# Fitting an antibody to a DUF2958 protein

A glutamate on a helix sits beside a patch of tryptophans and phenylalanines, offering a binder both charge and oily surface. This site belongs to our target, a DUF2958 domain-containing protein from Candidatus Sulfurimonas baltica. The binder is an antibody Fv.

Target sequence: MKLMTEELKKQFPKLGATDGQPMRERVVYAKFFDPSGSWTWYAFEFDTKDEFFGLVDGFEKELGSFSLREMQSVKGPFGLGIERDLYFGQPKVGDIKRLAEWLKDWEDAEKRYG

Starting design: VH: QVQLQESGPGLVKPSETLSLTCTVSGFSIRRNSVHWVRQAPGKGLEWLGVIFNSGTTTYNTPFTSRLTISVDTSKNQFSLKLSSVTAADTAVYYCARPSVMVLLHWGQGTLVTVSS VL: EIVLTQSPDFQSVTPKEKVTITCRASQSVNSYLHWYQQKPDQSPKLLIKHASVLESGIPSRFSGSGSGTDFTLTINSLEAEDAATYYCQQFNSIPFTFGQGTKLEIK

Modelled complex:
């Protein structure tokens, strides 16, 4: 499974480009997931080489940086690795129902911390 | 390069509050979480808690009443405060930044001794 | 809380021998188990991530295996520099926990 293609990498804004955008308006250009577990990565930004920035949905949902090469190296049970969701499209965070509670909490916290 | 550096007083009296900072570079504290881990001399590693970039914190159960983890975005620093310390809180304290489901970048650690 | 139990607690080893360290979890951690090496007065250094993936820059003599509850770190041809304490750590569930450690010393 290819996690990145030449076509997909061109669509990402550079690292830092989504700073200042309302979280609900940020576009998820790619979603990655671990099929042997519960971890999901929603990528907002990519440096065209290795580093993503986005939302990491593991035990808790958090913004973070994550590596393309590291994701490509993960091997789970039966040889399954991290996959890209080919049917996810490129929705805005605000349109992803699974993220709705996190988004509300994030927006409330942003009002308190700026 | 991603770097984390812990700092603090080194010596803290019993019953007082231990205060540490973690100064970071090579990444934005607004875009990352930070974990705290400690290690008593000659002992194993103990996870203390995490602060997410939303400001939400989660603490290991034994520390919920005494531990505060916070962030100061203007100083590019994370902070740890542990109240009502005893000799059992003597340890090397680490801050660490996660990567893909793993704590990858660790500070060098700072020893805090709790003694009169 | 998930308890990680390592075996052995301590082992005196001879260079070039194969060393096996085990980590058993009290409940499944899937593949979210990691191995760290720690030398005296140093911070932990990641060796193996996600049970079996070698971290960049780590010698190929290190390997990891397992999933679920039973995990193994193997050093296929021990070198003197491998004398250290080794910890497994799970990242499956908060609170994140470490094994008690396995200290390897050179004979």
């Amino acid at each position: 499974m290819k996690l990145m293609t030449e076509e997909l990498k061109k669509q990402f804004p550079k690292l830092g480009a989504t700073d200042g955008q309302p979280m609900r308006e940020r576009v998820v250009y790619a979603k990655f997931f671990d099929p042997s577990g519960s971890w999901t990565w929603y990528a907002f930004e990519f440096d065209t080489k290795d580093e993503f920035f986005g939302l990491v949905d593991g035990f808790e949902k958090e913004l973070g940086s994550f590596s393309l090469r590291e994701m490509q190296s993960v091997k789970g049970p039966f040889g399954l690795g991290i996959e890209r969701d080919l049917y996810f499209g490129q929705p805005k965070v605000g349109d992803i129902k699974r993220l709705a509670e996190w988004l509300k909490d994030w927006e409330d916290a942003e009002k308190r911390y700026g | 390069q991603v770097q984390l550096q812990e700092s603090g007083p080194g010596l803290v009296k019993p019953s007082e509050t231990l205060s540490l900072t973690c100064t970071v570079s090579g990444f934005s504290i607004r875009r990352n979480s930070v974990h705290w881990v400690r290690q008593a001399p000659g002992k194993g590693l103990e996870w203390l808690g995490v602060i997410f970039n939303s400001g939400t914190t989660t603490y290991n159960t034994p520390f919920t009443s005494r531990l505060t983890i916070s962030v100061d975005t203007s100083k590019n620093q994370f902070s740890l405060k542990l109240s009502s310390v005893t000799a059992a809180d003597t340890a090397v304290y680490y801050c660490a930044r996660p990567s893909v489901m793993v704590l990858l970048h660790w500070g060098q650690g700072t020893l805090v001794t709790v003694s009169s | 809380e998930i308890v990680l139990t390592q075996s052995p607690d301590f082992q005196s080893v001879t260079p070039k021998e194969k060393v096996t360290i085990t980590c058993r979890a009290s409940q499944s951690v899937n593949s979210y188990l990691h191995w760290y090496q720690q030398k005296p007065d140093q911070s932990p250094k990641l060796l193996i991530k996600h049970a079996s993936v070698l971290e960049s820059g780590i010698p190929s003599r290190f390997s990891g295996s397992g999933s679920g509850t039973d995990f193994t770190l193997t050093i296929n041809s021990l070198e003197a520099e491998d004398a250290a304490t080794y910890y497994c750590q799970q990242f499956n569930s908060i609170p994140f926990t470490f094994g008690q450690g396995t200290k390897l010393e050179i004979k």

Antibody residues are marked heavy or light and numbered sequentially along each chain. All structures and binding effects here come from computation, not measurement. The starting design is the current lead until a variant outranks it.

1. Heavy methionine 101 to glutamine edits a CDR-H3 residue lying against target Trp39 and Trp41. The edit is expected to leave the complex about as strong as before. Glutamine keeps only Trp39, which light Tyr32 stops touching, so the lost packing seems dispensable. Methionine stays.

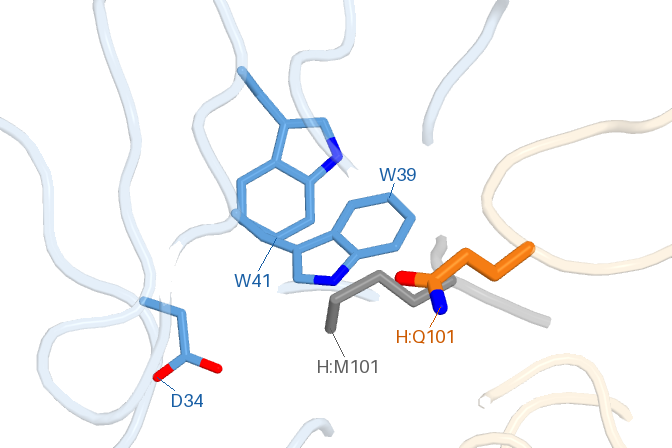
Heavy methionine 101 to glutamine, with the old side chain gray, the new one orange, and target Asp34, Trp39 and Trp41 blue. Throughout, dashed lines are the polar contacts of just the one model drawn; the discussion ignores those that don't recur across predictions.

2. Heavy arginine 31 to tyrosine comes with heavy serine 99 to isoleucine. Arg31, in CDR-H1, forms salt bridges with target Asp19 and Glu45, rests on Phe53 and shares a backbone hydrogen bond with Gly64. Ser99, in CDR-H3, hydrogen-bonds to target Glu70. The pair weakens predicted binding, and no reliable pose emerges. Losing the salt bridges is a plausible cause, though this variant cannot separate the edits.

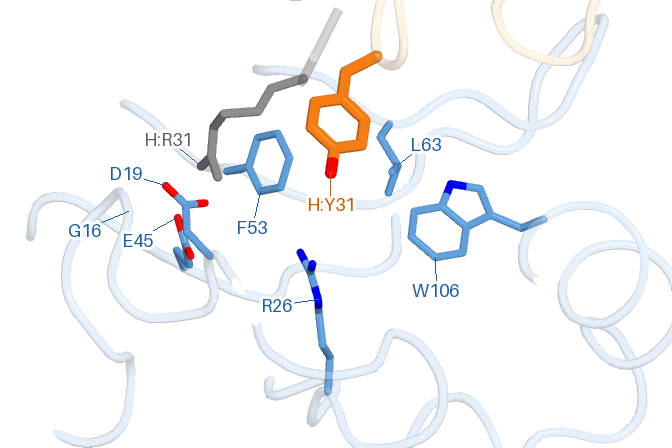
Heavy arginine 31 to tyrosine, near target Asp19, Glu45 and Phe53.

3. Light tyrosine 32 to aspartate replaces a CDR-L1 residue that hydrogen-bonds to target Asp34 and leans on Trp39. The modelled interaction roughly keeps the strength of the current lead. Aspartate finds no lasting contact, suggesting that tyrosine contributes little, but the edit is not kept.

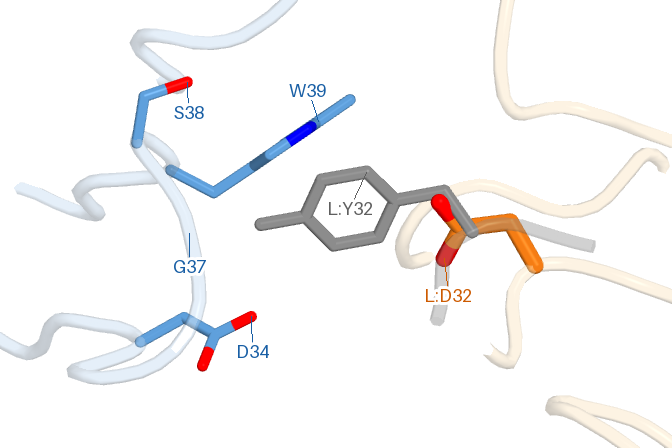
Light tyrosine 32 to aspartate, near target Asp34 and Trp39.

4. Heavy arginine 31 to histidine is paired with heavy valine 100 to alanine. The arginine bridges to target Asp19 and Glu45, while the CDR-H3 valine nestles against target Trp41, Phe66 and Glu70. These edits are expected to weaken the complex. The pose is uncertain, and the cost could come from reduced charge, reduced hydrophobic bulk or both.

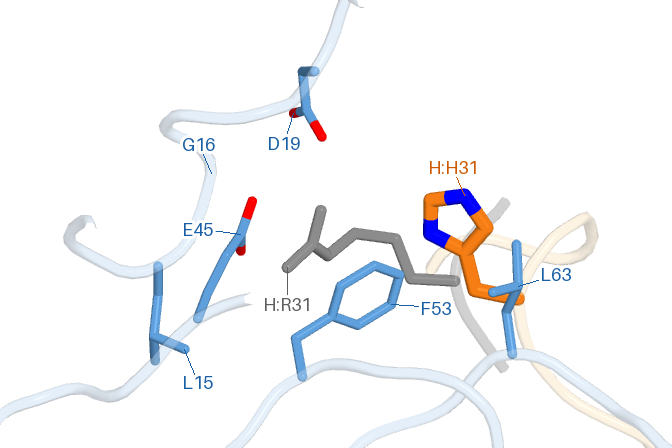
Heavy arginine 31 to histidine, near target Asp19, Glu45 and Phe53.

5. Light serine 31 to arginine lengthens a CDR-L1 residue that grazes target Gly76. It has essentially no effect on predicted binding, so serine stays. Arginine forms a salt bridge with target Asp34, hydrogen-bonds to Ser36 and the Lys75 backbone, and lies along Val74 to Gly76. The cost of immobilizing it and stripping away its water may cancel those gains.

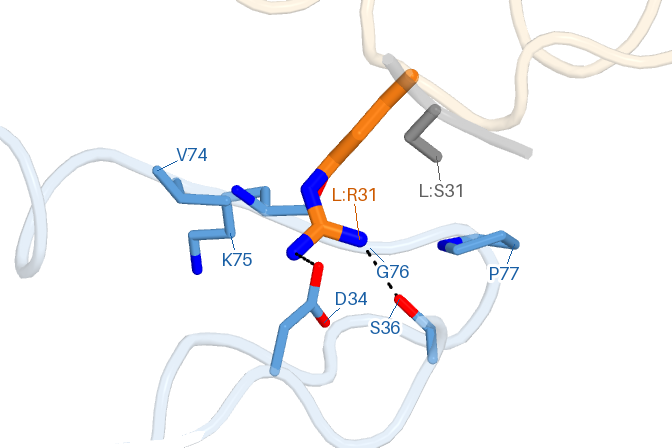
Light serine 31 to arginine, near target Asp34, Ser36 and Lys75.

6. Heavy asparagine 53 to threonine accompanies light isoleucine 94 to leucine. The CDR-H2 asparagine touches target Leu63 and hydrogen-bonds to its backbone, and the CDR-L3 isoleucine meets target Phe59. The modelled interaction gains greatly in strength, and this variant becomes the current lead. Both new residues keep the old contacts, while heavy Val100 gains target Met71. A subtly better fit is possible, but the contacts do not explain so large a gain, and neither edit alone can claim it.

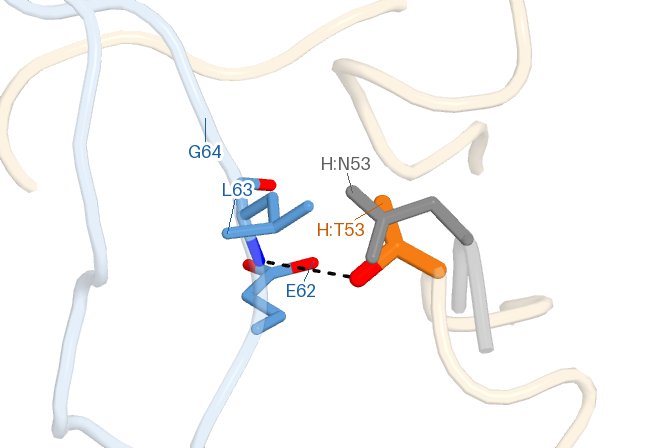
Heavy asparagine 53 to threonine, near target Glu62, Leu63 and Gly64.

7. Light histidine 50 to leucine changes a CDR-L2 residue resting on target Val74. The edit is expected to weaken the complex. Leucine still reaches Val74, but heavy Val100 loses target Met71 and light Phe91 loses target Trp39. Histidine may help seat the neighboring loops.

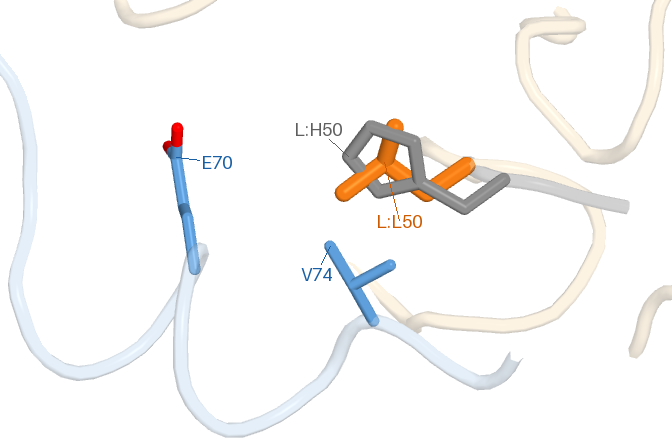
Light histidine 50 to leucine, near target Glu70 and Val74.

8. Heavy phenylalanine 52 to tyrosine joins light phenylalanine 91 to arginine. The first ring, in CDR-H2, lies on target Glu60 and Glu62, and the second, in CDR-L3, on target Trp39 and Phe59. Predicted binding hardly changes, and the current lead stands. Tyrosine retains both glutamates, whereas arginine only brushes its aromatic partners. The edits could each be neutral, or they could offset one another.

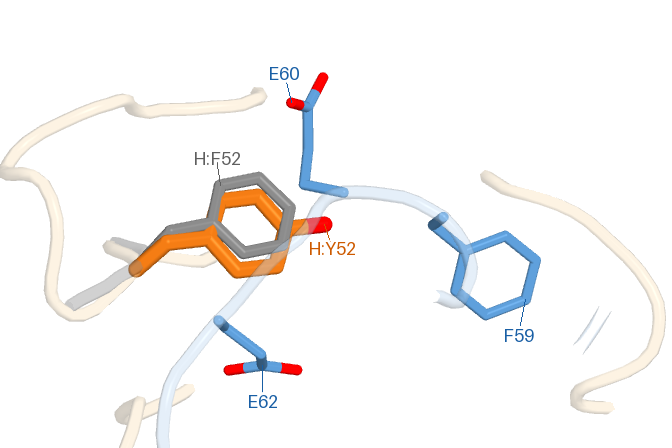
Heavy phenylalanine 52 to tyrosine, near target Phe59, Glu60 and Glu62.

9. Heavy phenylalanine 52 to tyrosine now comes alone, at the ring covering target Glu60 and Glu62. The modelled interaction gains strength over the current lead, and the edit is kept. The packing persists, and light Ser31 gains a hydrogen bond to the target Lys75 backbone. A hydroxyl may suit this polar surface, and light Arg91 probably masked its benefit in the previous variant.

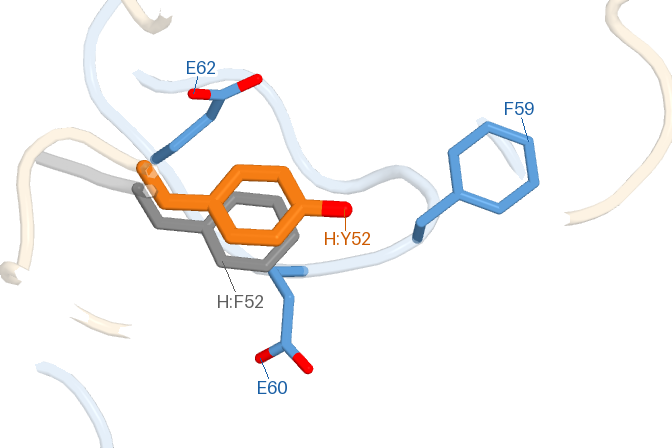
Heavy phenylalanine 52 to tyrosine, beside target Glu60 and Glu62.

10. Light lysine 49 to asparagine shortens a framework residue that lies against target Glu70 and forms a salt bridge with it. The edit is expected to weaken the complex. Asparagine scarcely reaches Glu70, and light Phe91 loses target Trp39 and Phe59. The positive charge likely matters, especially with acidic light Glu55 nearby.

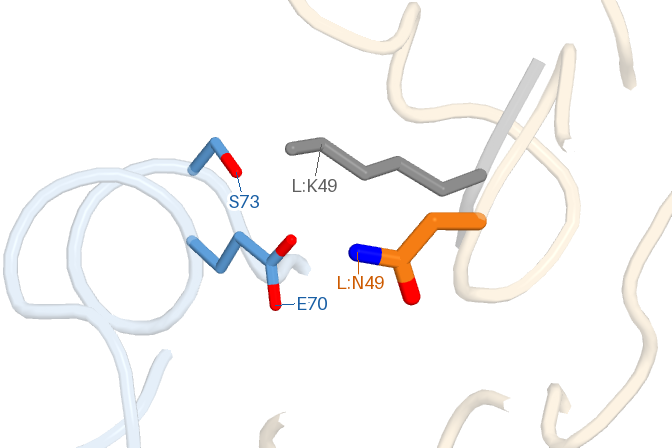
Light lysine 49 to asparagine, near target Glu70 and Ser73.

11. Heavy arginine 30 to tyrosine comes with heavy valine 100 to methionine. The CDR-H1 arginine skims target Leu63. The valine touches target Phe66, Glu70 and Met71, and its backbone hydrogen-bonds to Glu70. The pair weakens predicted binding. Tyrosine remains peripheral, while methionine adds target Trp41 but loses the hydrogen bond. That loss may matter, though either edit could be responsible.

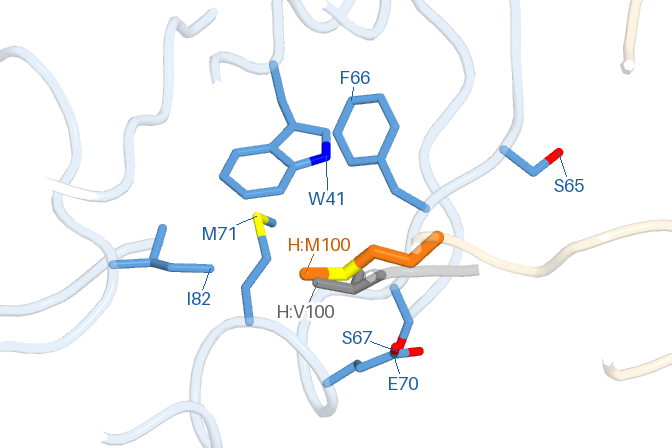
Heavy valine 100 to methionine, near target Trp41, Phe66, Glu70 and Met71.

12. Heavy isoleucine 29 to alanine trims a CDR-H1 residue with no consistent target contact. The modelled interaction gains strength, and alanine joins the current lead. It makes no steady contact either, while heavy Val100 loses target Phe66 and light Ser31 loses its bond to target Lys75. The contacts do not explain the gain, though the loop may settle differently.

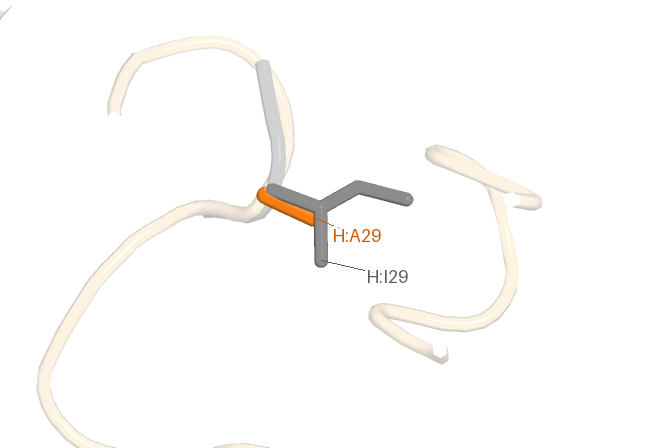
Heavy isoleucine 29 to alanine, with the old binder laid onto the new pose and no target residue close enough to draw.

13. Heavy tyrosine 52 to asparagine removes the ring lying across target Glu60 and Glu62. The edit is expected to weaken the complex severely. Asparagine hydrogen-bonds to Glu60 and still touches Glu62, but this apparently cannot replace the broad face that tyrosine or phenylalanine supplies.

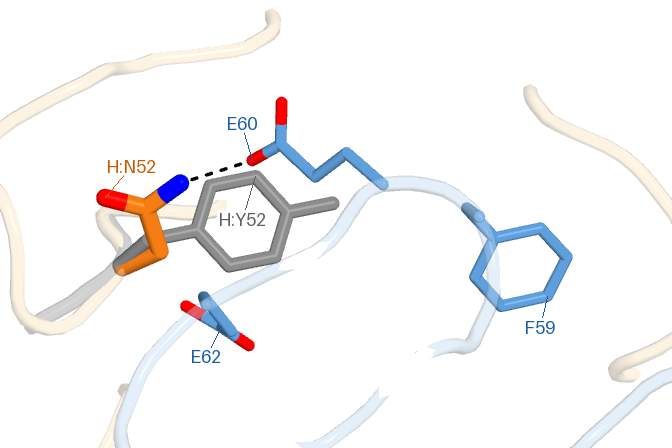
Heavy tyrosine 52 to asparagine, near target Glu60 and Glu62.

14. Heavy valine 100 to histidine changes the residue now tucked against target Trp41, Glu70 and Met71, with its backbone bonded to Glu70. The edit sharply weakens predicted binding. Histidine hydrogen-bonds to target Trp41, touches Phe66 and pairs backbones with Ser65, but the pose shifts. Heavy Met101 loses target Trp41, and light Phe91 loses target Trp39 and Phe59. The larger, polar ring probably fits only by displacing its neighbors.

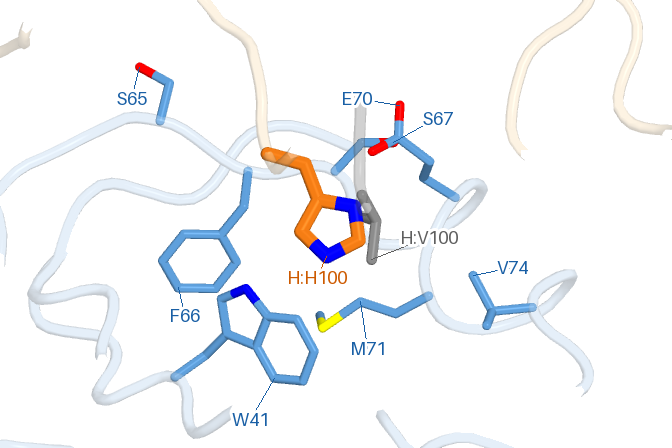
Heavy valine 100 to histidine, near target Trp41, Ser65, Phe66 and Glu70.

15. Light leucine 94 to phenylalanine enlarges a side chain that meets target Phe59. The modelled interaction loses a great deal of strength against the current lead. Phenylalanine touches the same residue, so the contacts give no explanation. A rigid ring may fit here less well than leucine or isoleucine.

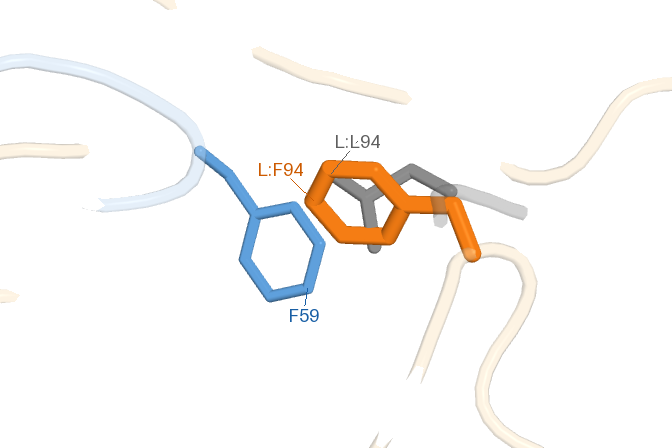
Light leucine 94 to phenylalanine, near target Phe59.

16. Heavy serine 99 to isoleucine replaces a residue that by now only grazes target Glu70. The edit is expected to strengthen the complex, and it is kept. Isoleucine and heavy Leu104 both settle against Glu70, plausibly covering the carbon stretch of its side chain. This points to the arginine edit as the liability in variant 2, although the background differs.

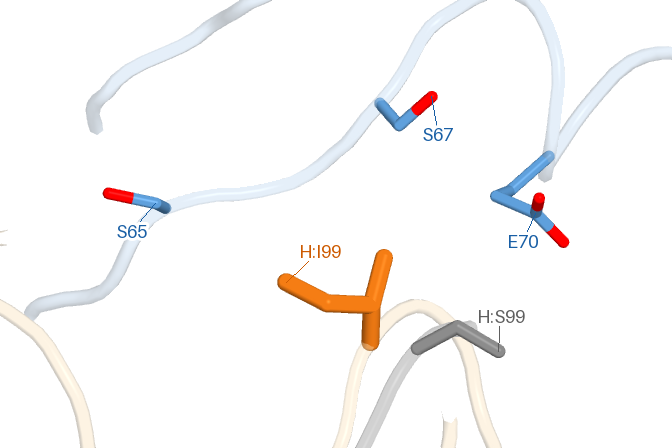
Heavy serine 99 to isoleucine, near target Ser65, Ser67 and Glu70.

Variant 16 ranks best overall, with a confidently modelled interface and far better predicted binding than the start. It carries heavy Ala29, Tyr52, Thr53 and Ile99, plus light Leu94.

Final design: VH: QVQLQESGPGLVKPSETLSLTCTVSGFSARRNSVHWVRQAPGKGLEWLGVIYTSGTTTYNTPFTSRLTISVDTSKNQFSLKLSSVTAADTAVYYCARPIVMVLLHWGQGTLVTVSS VL: EIVLTQSPDFQSVTPKEKVTITCRASQSVNSYLHWYQQKPDQSPKLLIKHASVLESGIPSRFSGSGSGTDFTLTINSLEAEDAATYYCQQFNSLPFTFGQGTKLEIK

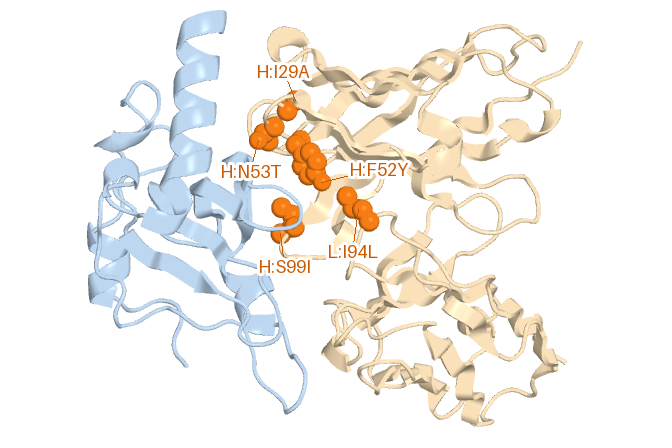
The final complex, with the target pale blue, the binder pale orange and side chains that differ from the start as orange spheres.

Around target Glu70, the predictions favor a positive charge at light 49 and branched hydrophobic residues at heavy 99 and 100, with compact valine also reaching target Trp41 and Met71. They favor an aromatic ring at heavy 52, preferably tyrosine, over target Glu60 and Glu62, along with histidine at light 50 and a small residue at heavy 29. Paired edits give less direct support for heavy Arg31 facing target Asp19 and Glu45, heavy Thr53 on target Leu63 and light Leu94 on target Phe59.

The predictions disfavor histidine at heavy 100, phenylalanine at light 94, leucine at light 50 and asparagine at heavy 52 or light 49. On this surface, a new hydrogen bond appears to be a poor trade for well-fitted packing.